User: What is the target, and where does the binder sit?

Model: It is a DinB-like domain-containing protein from Bacteroidota. The site is a largely helical surface bordered by loops.

User: Here is the target: MNNNQLIQYLIDQLQAVQNGKLWVGANYTLKLNQIDEQQVFTRPLPNLHSVAEIISHLTLWRTETILKIRTGKGSKTDDCPENWLPNYQLIAIGWRKIRSNYEESLVEIIRLLTDKEDRFLQEKYYDTDFKGDYPFAFVLNGMLHHDLYHLGQLGIIIKLLKANKT

And the starting minibinder, 87 residues long: SASFSSDGFGFSGSDSPDQLSLYEMAQLGSLDDDDPDGPMPEEIAKRLLSRVTYLERNTSDPTHKEMYAFLREELEKKIERLRAKKS

In silico complex, binder last:
């Protein structure tokens, strides 16, 4: 009896947002291929984030999800300085490293989930931001929601950057 | 993944007439991702145009106002292209 159908469904959705077919347009990989590496550190408007800032932000919270799965608790909250690393620090890291860290974060999440049964989704972790014990379904659904939200932002940002190109 | 609120787009997680909804943001972010047959119906583009025009007029944030003006222009172009494909 296969008791991991919900786990596999979550994995499939997370993979689709990054690399698969979506009802709402191009996935992250396709969107990132639309922008020049030279533009990924540019904020398209003063108070909007750059592509690199968004990808670094997503990678941080995927890494925090990984830590929650491994240890039962994350290490960071929404006010941490790593939440939105500034572009001068991201330039020092380099776009190829930032993108590869983002891609590898999904590989690690899948590796951790692949051997879980569905009952894992009801096991609890402590959430430092929401202050309490929450089922792993909460943070995994939250990560999917977070991915889709930033996908829309990323699309708008890329359109703005392309329009500003000389 | 605990917070959307610090991202510069002003998302609060609940519907508000003064901000883009999650669904509106997804639609706007995918305006030109479609194949040449375009899955976005003209009626959806018109509703987004009305929404973005309202937001442009009613935001006091100059960055958001400039973003909405840009999106309004992109939607106008999209609608023109959709109408041209029908003929």

How do they meet?

Model: The binder's opening loop and first helix lie over target Tyr149 and its neighbors, while its third helix reaches target Leu45, Ile156 and Lys159. All structures and outcomes here come from computed models assessed at the interface, not from measurements. Each step edits the baseline, the best design so far.

User: What does G29A+T63S do?

Model: Predicted binding is improved, and this becomes the baseline. In the first helix, Ala29 trades glycine's backbone hydrogen bond to target Lys31 for nonpolar contact with target Val24 and Leu151. In the third, Ser63 gives up target Leu45 and Leu48 but hydrogen-bonds to the backbone of target Asn47. The binder shifts, bringing its Leu22, Met25 and Ala26 against target His145, Ile156 and Leu148, respectively. Better seating of the first helix may explain the gain, though neither edit is isolated.

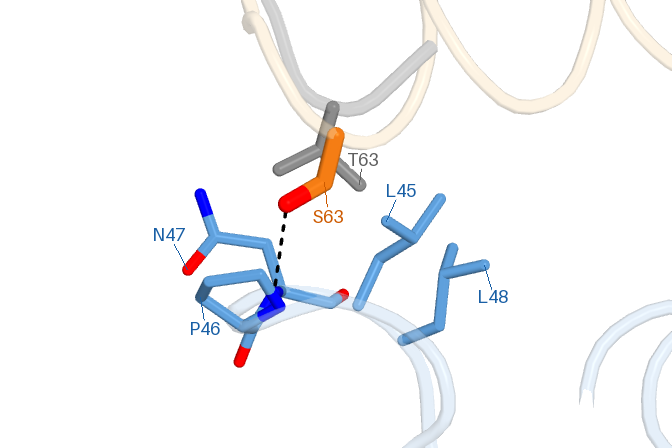
T63S beside target Leu45, Pro46, Asn47 and Leu48, with the old side chain gray, the new one orange and the target blue. These views use one predicted model apiece and draw its polar contacts as dashes; a bond that most other predictions lack is treated as absent in the text.

User: And S1G?

Model: Predicted binding is essentially unchanged, so the baseline stays. Neither serine nor glycine at the binder's tip holds a lasting contact with the target.

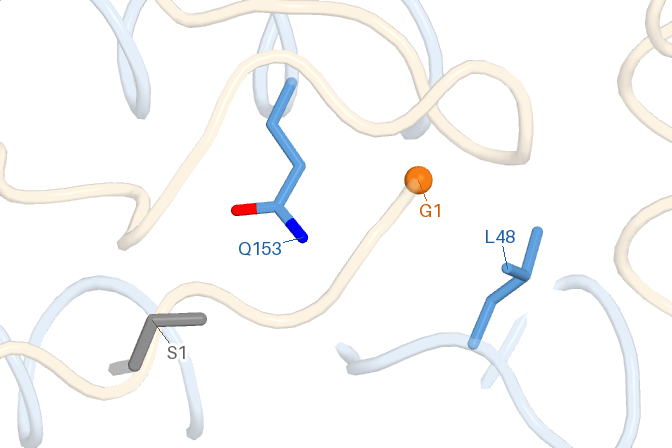
S1G with target Leu48 and Gln153, the old binder overlaid on the new pose.

User: What about S5A+G10A+A29R?

Model: It is strongly disfavored by the calculation and dropped. In the opening loop, position 5 stays free and Ala10 only grazes target Tyr149. Arg29 hydrogen-bonds to the backbone of target Val24 but loses Leu151. The binder moves, separating its Ala26 from target Leu148 and its Asp32 from target Lys159. Arginine may be too bulky here, though the loop edits could contribute.

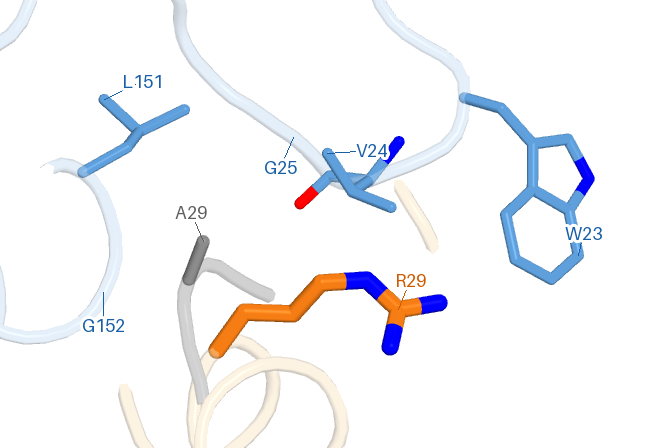
A29R among target Trp23, Val24, Gly25, Leu151 and Gly152.

User: How does S21Y+D32N fare?

Model: It is expected to be a much weaker binder and is set aside. Both positions are in loops. Tyr21 loses serine's faint touch on target Tyr149, and neutral Asn32 cannot keep aspartate's salt bridge to target Lys159. Binder Leu22, Ala26 and Ala29 also lose contacts as the pose changes, so the missing charge may be only part of the cost.

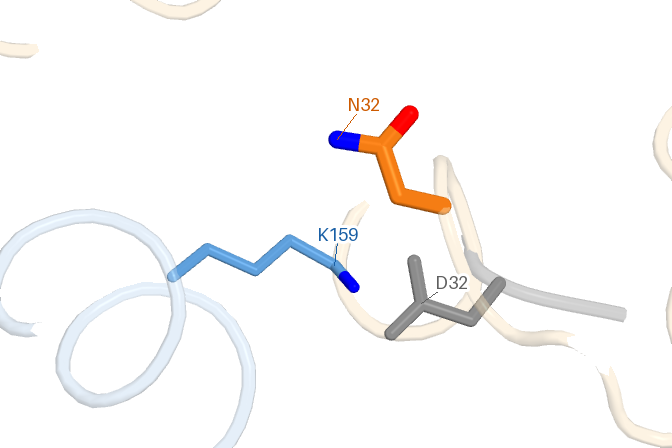
D32N beside target Lys159.

User: What happens with S6M+L71H?

Model: It ranks far lower and is discarded. In the baseline, binder Ser6 brushes target Asp78, Asn83 and Trp84, and Leu71 in the third helix rests against target Ile156. The variant cannot be placed reliably, so its contacts are unknown. Polar histidine may suit that hydrophobic spot poorly, but this is conjecture.

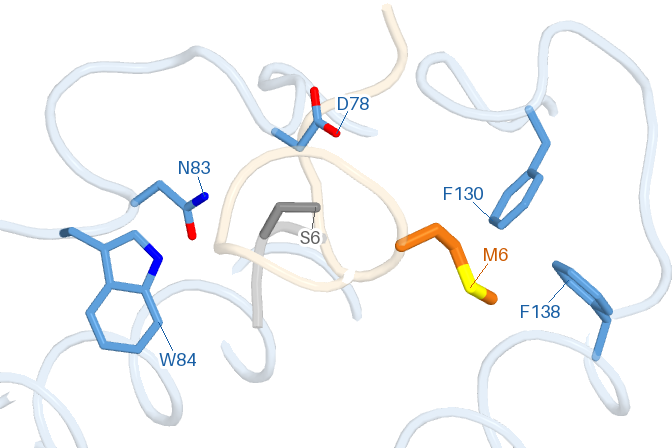
S6M overlaid on the earlier pose, near target Asp78, Asn83 and Trp84.

User: And S6F+K46E?

Model: By the model, it is less likely to bind, so the baseline stands. Phe6 loses serine's light contacts, and position 46, in the second helix, engages the target with neither charge. The binder shifts, and its Leu22, Ala26 and Ala29 again lose packing. The edited residues' contacts do not explain that movement.

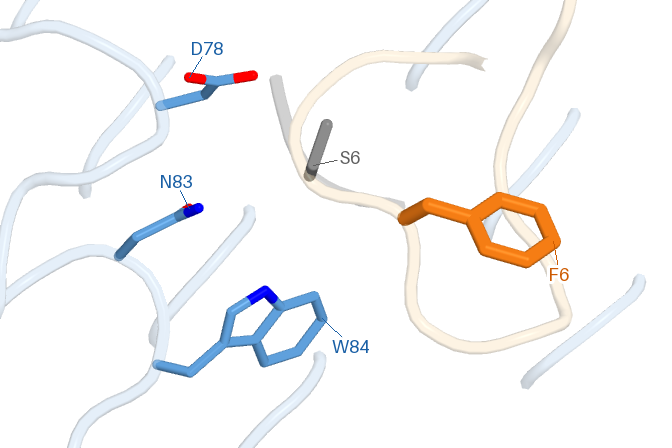
S6F with target Asp78, Asn83 and Trp84.

User: What does A2F do?

Model: It ranks about level and is not kept. Neither residue at this loop position settles on the target, so the added ring apparently finds no partner.

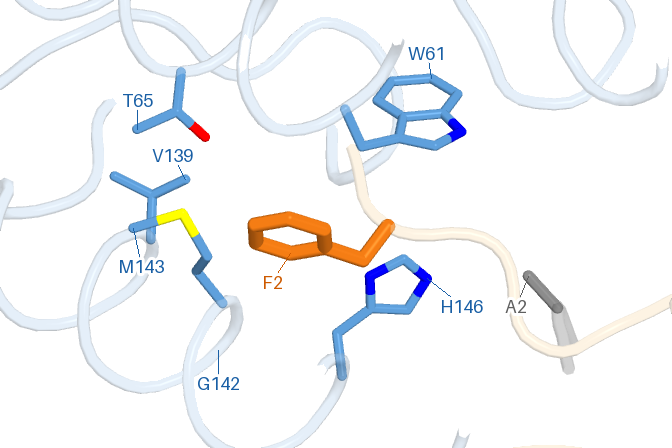
A2F with target Trp61, Met143 and His146, the old binder overlaid on the new pose.

User: How about S5D?

Model: Predicted binding is about the same, and Ser5 stays. Where serine had no stable contact, Asp5 hydrogen-bonds to target His49 and Gln153 and lies against Trp84. The cost of stripping water from a charged group may offset those bonds.

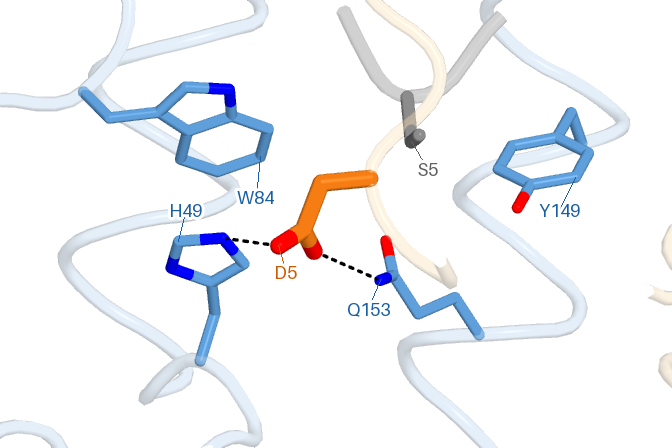
S5D among target His49, Trp84, Tyr149 and Gln153.

User: What comes of S6A+F11M+E74V?

Model: The calculation favors it, and all three edits enter the baseline. In the opening loop, Ala6 sits free, while Met11 lies against target Tyr149 where phenylalanine only skimmed His145. In the third helix, Val74 keeps contact with target Lys159 without glutamate's salt bridge. Binder Asp32 also switches its salt bridge from target Lys159 to Lys31. Flexible methionine may fit better than a rigid ring, but the credit cannot be divided.

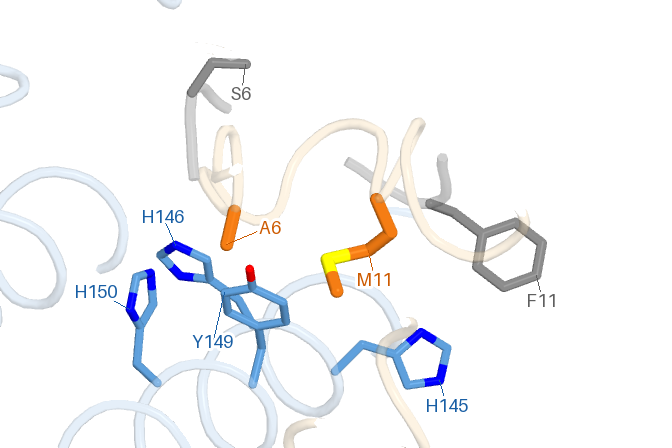
S6A+F11M with target His145, His146, Tyr149 and His150, the old binder overlaid on the new pose.

User: What does S1G do on this baseline?

Model: Predicted binding is sharply reduced, so Ser1 stays. Serine had no lasting contact, and Gly1 just grazes target Trp61, yet the binder shifts: its Leu22, Ala26 and Ala29 leave target His145, Leu148 and Val24, respectively. The same edit was neutral earlier, and local contacts do not explain the difference.

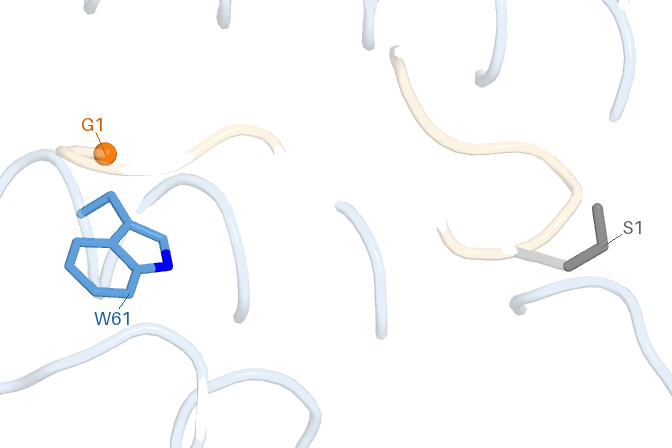
S1G near target Trp61, the old binder overlaid on the new pose.

User: And L28F?

Model: This is expected to be a stronger binder and becomes the baseline. Leu28, in the first helix, touched target Ile156; Phe28 keeps that contact and also covers Gly152. Glycine leaves an open patch on a helix, which a broad ring plausibly fills. Binder Met11 also gains target His146, although binder Leu31 loses Ile156. Here the gain belongs to a single edit.

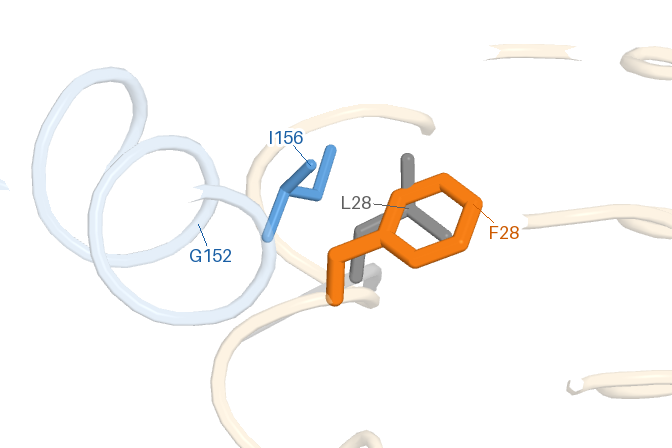
L28F beside target Gly152 and Ile156.

User: What about F4A+A29L?

Model: The model finds it far less likely to bind, and it is dropped. Ala4 loses phenylalanine's slight contact with target Phe130. Leu29 keeps target Leu151 and adds Val24 and Gly152, but loses the backbone hydrogen bond that Ala29 makes to target Lys31 in this baseline. The pose changes, and binder Pro39 leaves target Val24 and Gly25. As with arginine, crowding at position 29 is plausible but not isolated.

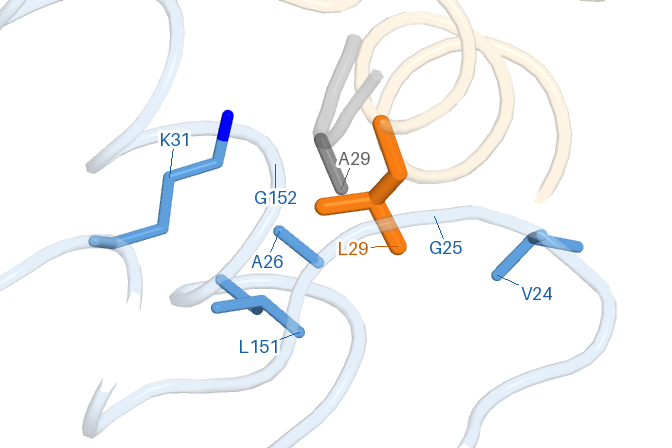
A29L among target Val24, Gly25, Lys31, Leu151 and Gly152.

User: How does S30A fare?

Model: The calculation shows no real preference, so Ser30 stays. This first-helix serine hydrogen-bonds to the backbone of target Val24, which alanine merely brushes. The bond seems to contribute little.

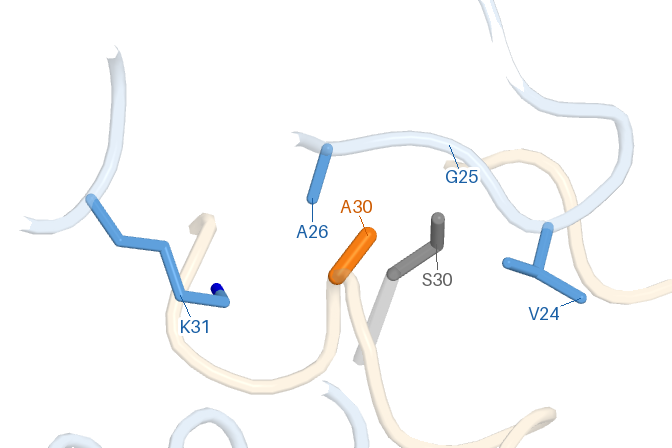
S30A near target Val24, Gly25, Ala26 and Lys31.

User: What does F9T do?

Model: Predicted binding holds roughly steady, and the baseline is retained. In the opening loop, Phe9 now nestles against target Trp61, Gly142, Met143 and His146, with backbone hydrogen bonds to His57 and His146. Thr9 only skims target His57, Asn83 and His146. Binder Asp7 also escapes a close approach to target Asp78, so relief of charge repulsion may offset the lost packing.

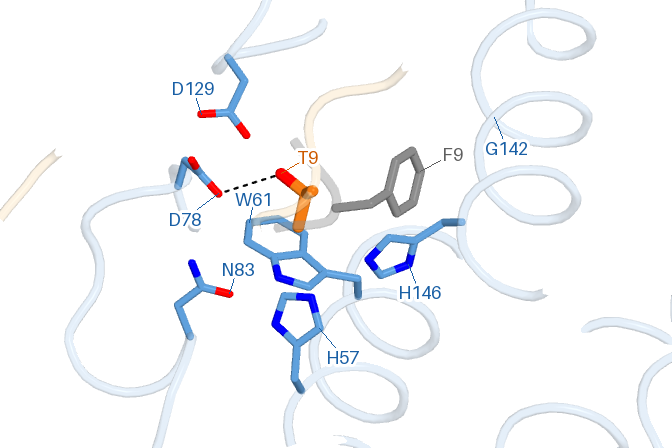
F9T with target His57, Trp61, Asp78, Asn83 and His146.

User: And H64W?

Model: It ranks about the same and is not adopted. Histidine and tryptophan both lean on target Leu48 from the third helix, and the larger ring reaches nothing new.

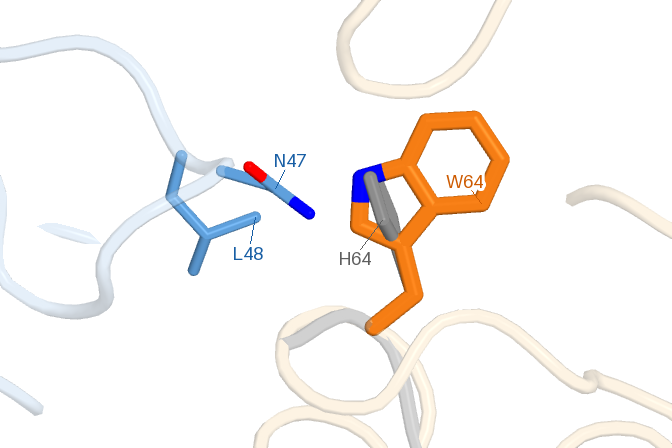
H64W beside target Asn47 and Leu48.

User: Which design is best overall?

Model: The one carrying S6A+F11M+L28F+G29A+T63S+E74V. It ranks far above the start, and its interface is predicted with confidence.

Its sequence is: SASFSADGFGMSGSDSPDQLSLYEMAQFASLDDDDPDGPMPEEIAKRLLSRVTYLERNTSDPSHKEMYAFLREVLEKKIERLRAKKS

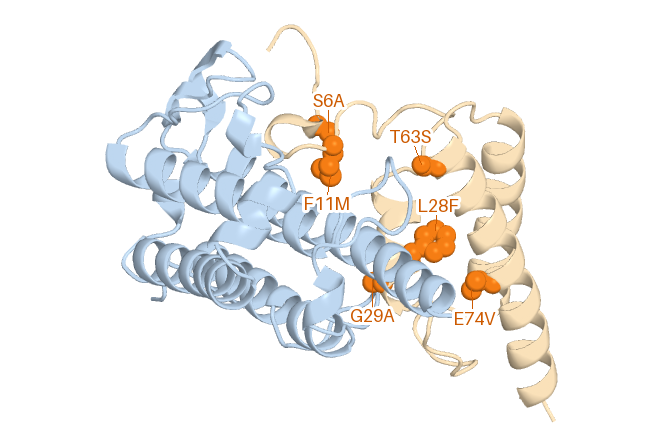
The final complex, with the target pale blue, the binder pale orange and side chains that differ from the start as orange spheres.

User: What does this target want from a binder?

Model: The predictions favor close nonpolar packing along the target helix from His145 to Ala163. The binder's first helix supplies Leu22, Met25 and Ala26, an aromatic ring at position 28 over target Gly152 and Ile156, and a small alanine at 29 against target Leu151. The third helix adds hydrophobic Met67, Phe70, Leu71 and Val74 around target Ile156 and Lys159. Flexible Met11 on target Tyr149 and hydrogen-bonding Ser63 at target Asn47 both belong to favored combinations.

The calculation disfavors combinations with bulky residues at binder position 6 or 29, asparagine at 32 or histidine at 71, though none is tested alone. Extra polar bonds at position 5 and a larger ring at 64 bring no predicted gain. Above all, the predictions favor keeping the first helix seated against target His145, Leu148 and Leu151, since several lower-ranked variants lose those contacts, even through distant edits.